Designing a minibinder for a ferredoxin domain protein

The target is a (2Fe-2S) ferredoxin domain-containing protein from Bacillales.

Target sequence: MDLEGRSDHFLMCHGKSCTRKGAEAVTNVIRETLAERDPAKTVHTTKTWCNGQCKHGPIVILYPKGTWYRSLTPILAKQLVLATLQQQPFFNHRFYRYTKGRFQKENDPKEG

Starting binder: GYLSLDEVYDLFADKTKELEKKYGKKYEKAAEQFVAENNKVMQKYYIRRQKIIADAAKKGEKASKEDIDKADEDFEKDIKKLL

Computed backbone of the complex, before any changes:
């Protein structure tokens, strides 16, 4: 594996809670979609242990952008991969973003 | 008033289950269409809110409460229309 040709990296949480909530199905769809739609292999994937967000699992992180996605389903994960390959932001189920050198929680309408 | 993100995502999950039961073998297409609509609503909201905050910051100001409240209200209306 050579990272020099990669533009994006999915970190898929496989901590115990995320696995129980369906992380395997999410990972399978991400990898199957990339196998079909990313022949140039511009996107790398890694299964990780717990990332500290277990109650919101399954968690997927898009690096180096630093965006975190919660409560993913296989369908949401497929759409996330497709948006990533098109270099389009994906907002649905995003709960952290990284801007100006800091992680910022997504604005919650109820919280202001 | 306003829905929290937890409530929004719970409502999305409930709708996805409804589509799954209603369409069976057509589930993937119907759910993909619903997710695409969700994505547009979420994108519209966050881009609008971020622009309001960024525009005010360029003037050395805090974002107008009226502008933020309007964006949050329109978002809730859009979510209810989806569901």
């Amino acid at each position: 594996m050579d990272l020099e040709g990669r533009s994006d990296h999915f970190l898929m949480c496989h901590g115990k809670s995320c696995t129980r909530k369906g992380a395997e199905a999410v990972t399978n769809v991400i990898r199957e979609t990339l196998a079909e739609r990313d022949p140039a292999k511009t996107v790398h994937t890694t299964k990780t242990w717990c990332n500290g967000q277990c109650k919101h699992g399954p968690i997927v992180i898009l690096y180096p952008k630093g965006t975190w996605y919660r409560s993913l389903t296989p369908i949401l994960a497929k759409q996330l991969v497709l948006a990533t390959l098109q270099q389009q932001p994906f907002f649905n189920h995003r709960f952290y973003r990284y801007t100006k050198g800091r992680f910022q929680k997504e604005n919650d309408p109820k919280e202001g | 008033g306003y829905l929290s993100l937890d409530e929004v995502y719970d409502l999305f999950a409930d709708k996805t289950k409804e589509l799954e039961k209603k369409y069976g073998k057509k589930y993937e297409k119907a759910a993909e269409q619903f997710v695409a609509e969700n994505n547009k609503v979420m994108q519209k909201y966050y881009i609008r809110r971020q622009k309001i905050i960024a525009d005010a910051a360029k003037k050395g100001e805090k974002a107008s409460k009226e502008d933020i409240d309007k964006a949050d209200e329109d978002f809730e209306k859009d979510i209810k229309k989806l569901l």

Every verdict on binding is a prediction from a modeled interface, with structures and outcomes computed rather than measured.

Step 1. What does F12T/Q43K/Y45W/I47Y do to the starting binder?

Result: It comes out ahead in the prediction and is carried forward. Binder F12 only grazes target N92 and H93, whereas T12 hydrogen-bonds to H93. The larger ring of W45 keeps target P109 and also reaches N107, while positions 43 and 47 stay against target F91. Any of the four replacements may contribute.

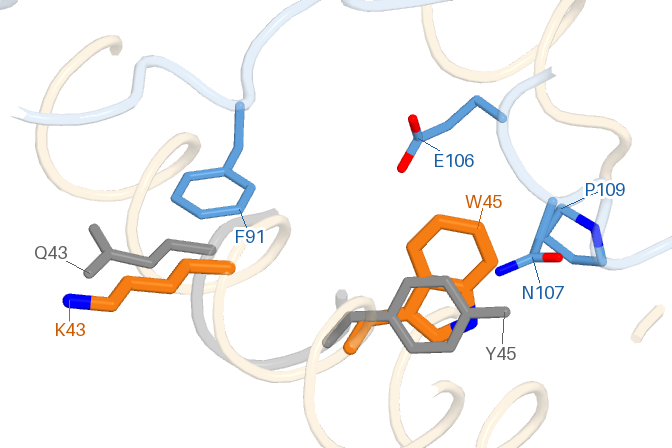
Y45W and Q43K near target F91, N107 and P109, with old side chains gray, new ones orange and target residues blue. These views use one predicted model apiece and draw its polar contacts as dashes; the description keeps to bonds found in a majority of the models.

Step 2. How does L5V/K17E/E20R compare with the best design so far?

Result: It is a far poorer predicted binder and is dropped. Beforehand, binder L5 lies against target E106 and P109, K17 against target T73, and E20 hydrogen-bonds to the backbone of target I75. The variant cannot be placed reliably, so the shorter valine and both charge reversals remain suspects.

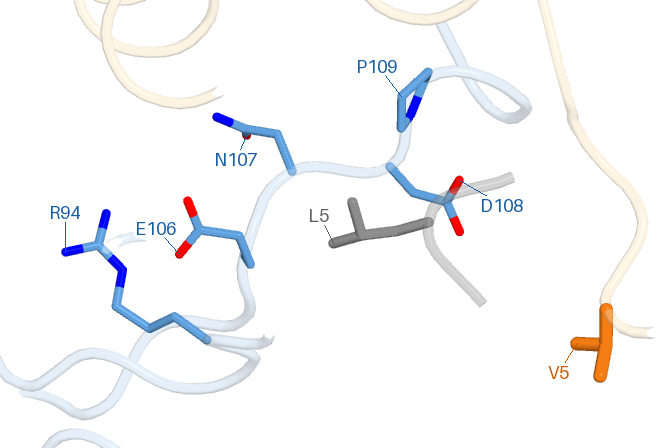
L5V laid onto the earlier pose, near target E106, D108 and P109.

Step 3. What happens with E20L/F75Y?

Result: The pair is computed to be strongly unfavorable. Leucine cannot make glutamate's hydrogen bond to target I75, and tyrosine adds a hydroxyl to the binder ring resting on target P109. Either could matter, but there is no dependable pose to inspect.

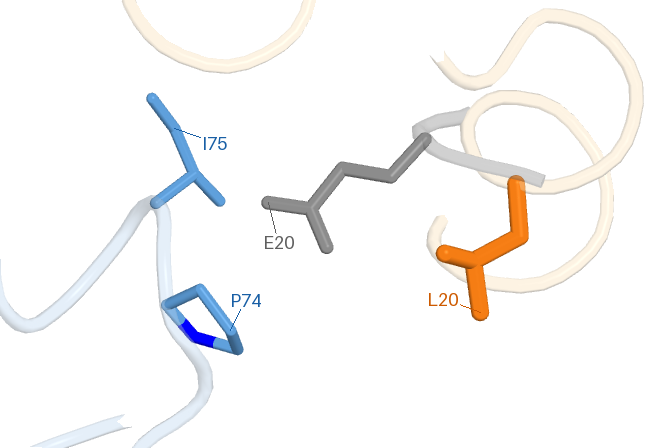
E20L laid onto the earlier pose, beside target P74 and I75.

Step 4. How does L5I/D6A fare?

Result: It comes out far behind in the prediction. Binder I5 touches target D108 and P109 but lacks leucine's contact with E106 and backbone hydrogen bond to D108. Alanine removes the salt bridge from binder D6 to target R70. Both shape and charge pairing may be involved.

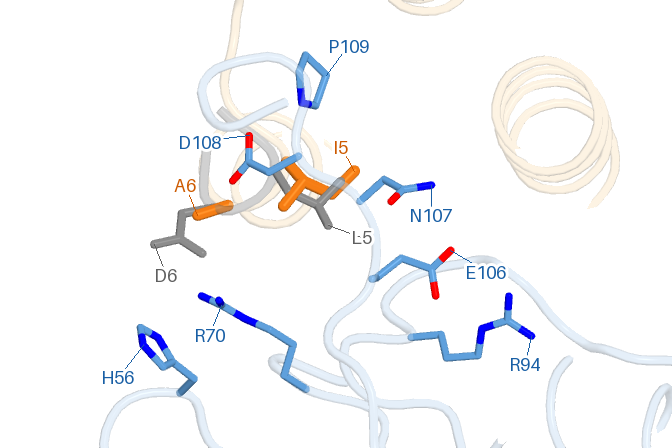
L5I and D6A with target R70, E106, D108 and P109.

Step 5. What is the effect of D10G/M42F?

Result: The variant is a much poorer predicted binder. Binder F42 adds target N92 to methionine's contact with F91, but G10 gives up a salt bridge to target R70, and the pose shifts. Glycine may also loosen the binder's first helix.

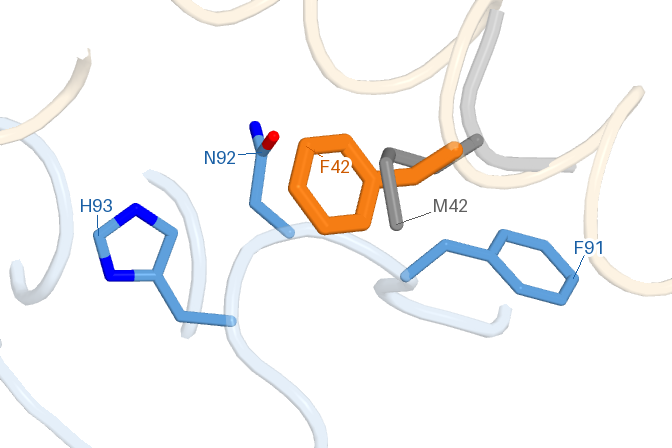
M42F beside target F91, N92 and H93.

Step 6. Where does A36R/D72N land?

Result: It is computed to be favorable and becomes the best design so far. Binder N72 still rests on target P109 and now hydrogen-bonds to its backbone, plausibly because an amide can donate a hydrogen where aspartate cannot. Binder position 36, previously without a steady partner, just brushes target Q79. Neither replacement is tested alone.

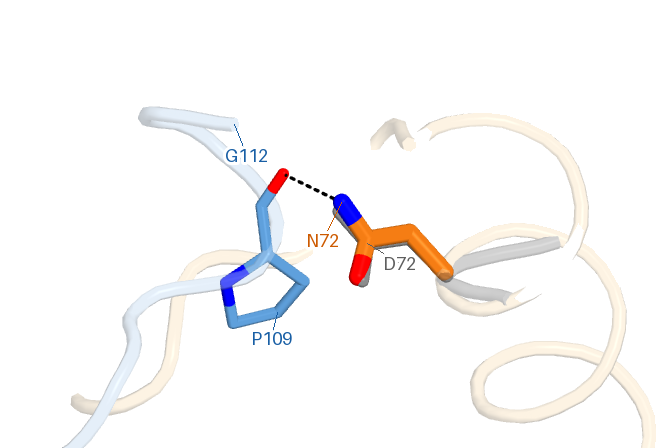
D72N with target P109 and G112.

Step 7. What follows from Y9K/E20I?

Result: The prediction puts it far behind, with no reliable pose. Binder Y9 normally lies against target R70, H93 and R94. Lysine would trade that broad ring for a positive charge near two arginines, while isoleucine would forfeit the hydrogen bond from binder E20 to target I75.

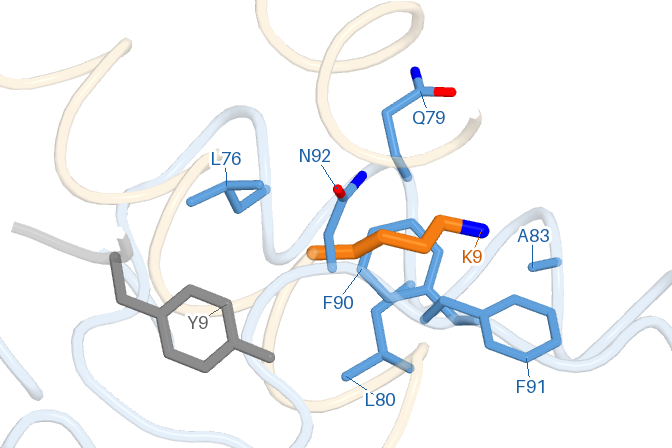
Y9K laid onto the earlier pose, with target L76, Q79, F90, F91 and N92 drawn.

Step 8. How does the binder respond to L5R/K43E/W45V/N72L?

Result: These replacements are computed to be highly unfavorable. Binder V45 and L72 lose their predecessors' steady contacts around target P109, and R5 keeps target E106 but loses D108. Binder E43 still meets target F91. Contacts with target K110 and G112 also vanish, suggesting a looser hold on this whole loop.

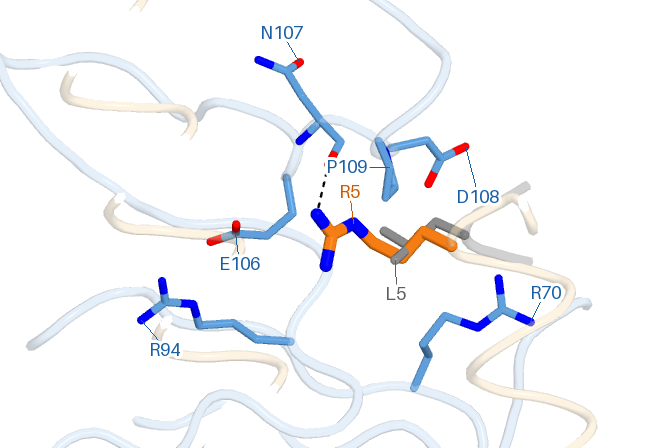
L5R near target R70, E106, D108 and P109.

Step 9. What about Y9E/E32Y?

Result: This is a far poorer predicted binder. Binder E9 forms a salt bridge to target R70 but loses R94, and the bridge from binder D6 disappears. Binder Y32 exchanges a salt bridge with target K78 for a hydrogen bond and leaves I75. The new charge pair may merely displace an existing one.

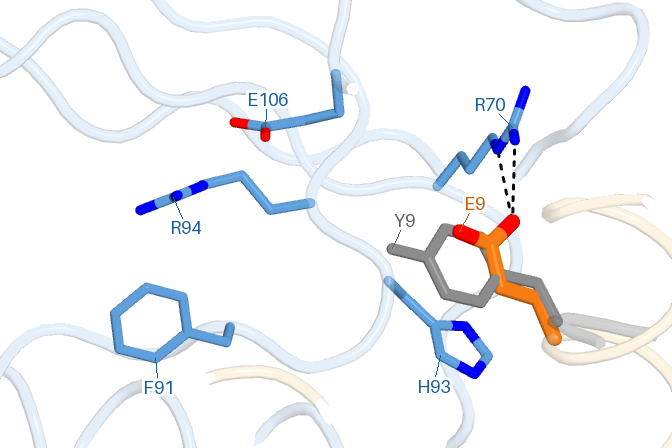
Y9E among target R70, H93 and R94.

Step 10. How does Y23G/N38T compare?

Result: It is a better predicted binder, and both replacements stay. Binder position 23, in a loop, has no steady target contact either way, and T38 hydrogen-bonds to target N92 as asparagine does. Elsewhere, contacts with target H93 and F90 appear while backbone hydrogen bonds to N92 go. The contacts do not clearly explain the gain.

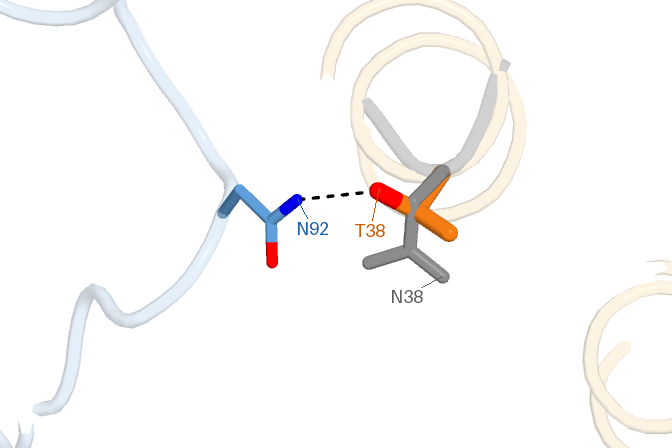
N38T beside target N92.

Step 11. What does Y9E/T12S bring?

Result: It falls far behind in the prediction. Binder E9 again pairs with target R70 and loses R94, and this time binder D10 loses its bridge. S12 retains a hydroxyl but not threonine's hydrogen bond to target H93. Both glutamate variants suggest that another acid competes for target R70.

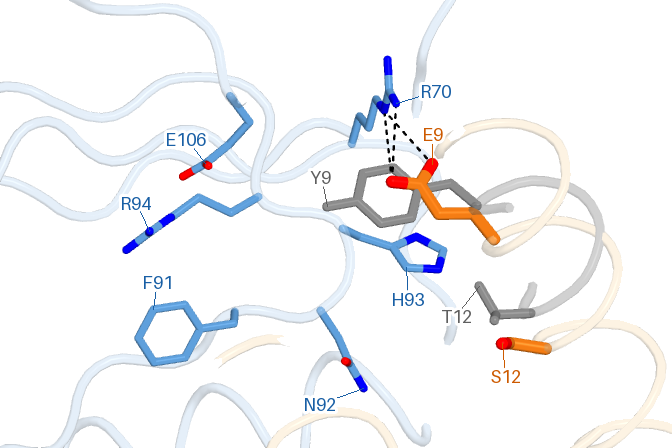
Y9E and T12S with target R70, N92, H93 and R94.

Step 12. What is the outcome of V8I/T16A/E28I?

Result: The set comes out ahead in the prediction and is kept. Binder I8 and I28 lightly touch target P109 and I75, respectively, where their predecessors have no steady contact. A16 gives up threonine's hydrogen bond to target T73 and its packing against I75 and L76, but binder E20 now bonds to target T73. That handover may offset the loss, though the source of the gain is unclear.

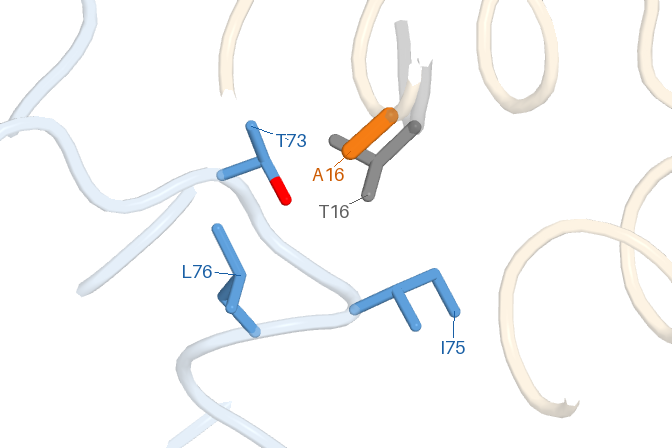
T16A near target T73, I75 and L76.

Step 13. How does E32I/N39Q turn out?

Result: It is computed to be very unfavorable, and its placement is uncertain. Beforehand, binder E32 touches target I75, while N39 sits against target F90 and N92 and hydrogen-bonds to the backbone of F91 and N92. Glutamine's extra carbon could misalign the amide, although E32I may also be responsible.

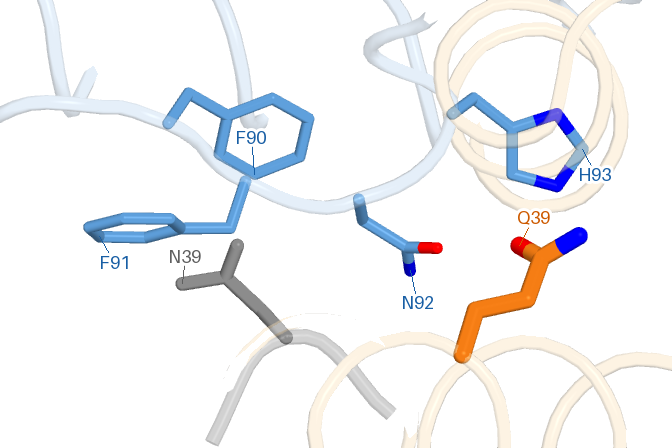
N39Q laid onto the earlier pose, beside target F90, F91 and N92.

Step 14. What comes of K17R/Y47F?

Result: The prediction is about level, and the best design so far stands. Binder R17 touches target T73 more lightly than lysine, and F47 meets target F91 as tyrosine does. The hydroxyl at position 47 therefore seems dispensable.

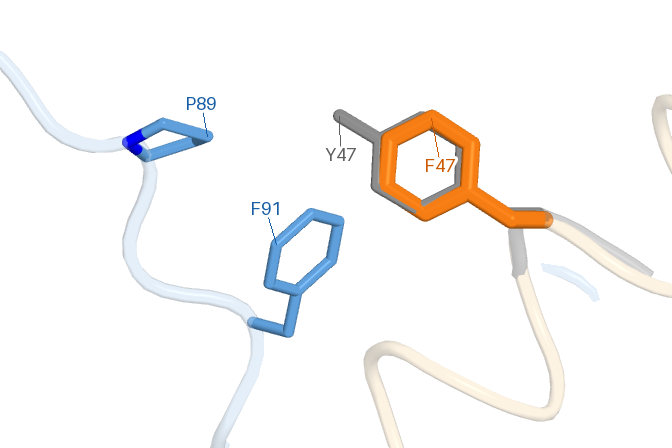
Y47F with target P89 and F91.

Step 15. Where does Y9T/E20L stand?

Result: It is a much poorer predicted binder, without a trustworthy pose. Threonine is probably too small to span target R70, H93 and R94 as binder Y9 does. Leucine cannot reproduce the hydrogen bonds from binder E20 to target T73 and I75.

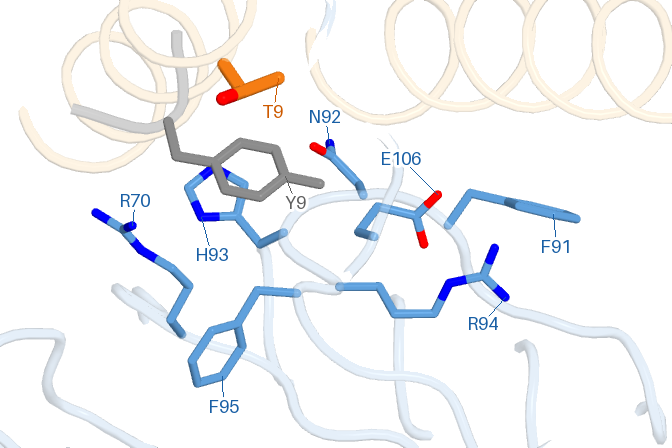
Y9T laid onto the earlier pose, near target R70, H93 and R94.

Step 16. How does L5F/E20L/F75L fare?

Result: It comes out far behind in the prediction. The replacements add bulk where binder L5 meets target E106 and D108, remove the carboxylate of binder E20, and take an aromatic ring off target P109. No reliable pose emerges, and their effects cannot be separated.

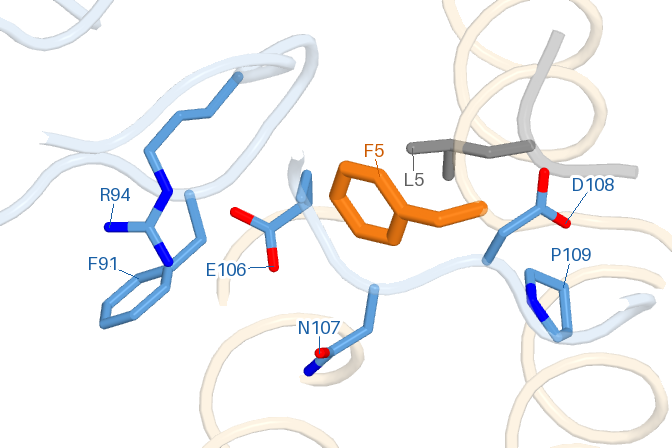
L5F laid onto the earlier pose, near target E106, D108 and P109.

The best design overall comes from step 12 and also carries the replacements of steps 1, 6 and 10. It is a far better predicted binder than the start, with a confidently modeled interface.

Final binder: GYLSLDEIYDLTADKAKELEKKGGKKYIKAAEQFVRETNKVMKKWYYRRQKIIADAAKKGEKASKEDIDKANEDFEKDIKKLL

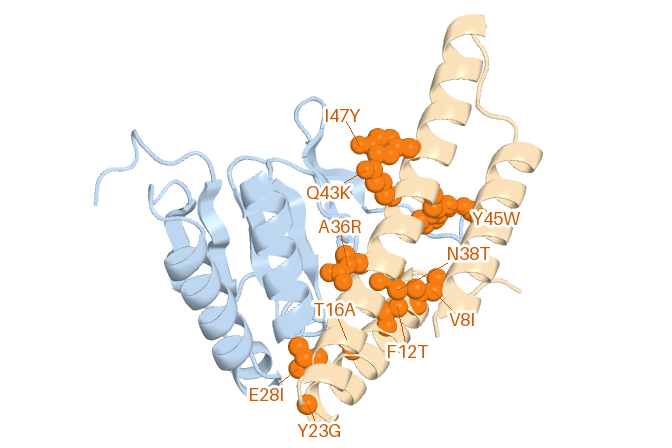
The final complex, with the target pale blue, the binder pale orange and side chains that differ from the start as orange spheres.

On the binder's first helix, the predictions favor aromatic Y9 against target R70, H93 and R94, flanked by acidic D6 and D10 pairing with target R70. They also favor hydrogen-bonding side chains: T12 for target H93, and E20 for target T73 and the I75 backbone.

On the second helix, the favored design sets nonpolar V35 against target I75 and L76, and short, polar T38 and N39 against target N92. Binder M42, K43, Y46 and an aromatic residue at 47 surround target F91. The target loop from E106 to G112 is met by binder L5, the rings of W45 and F75, and the hydrogen-bond donors R49 and N72.

The predictions argue against replacing binder L5, Y9 or E20, removing the acids at 6 and 10, lengthening N39 or shrinking W45. Each caution is an inference from replacements made in combination.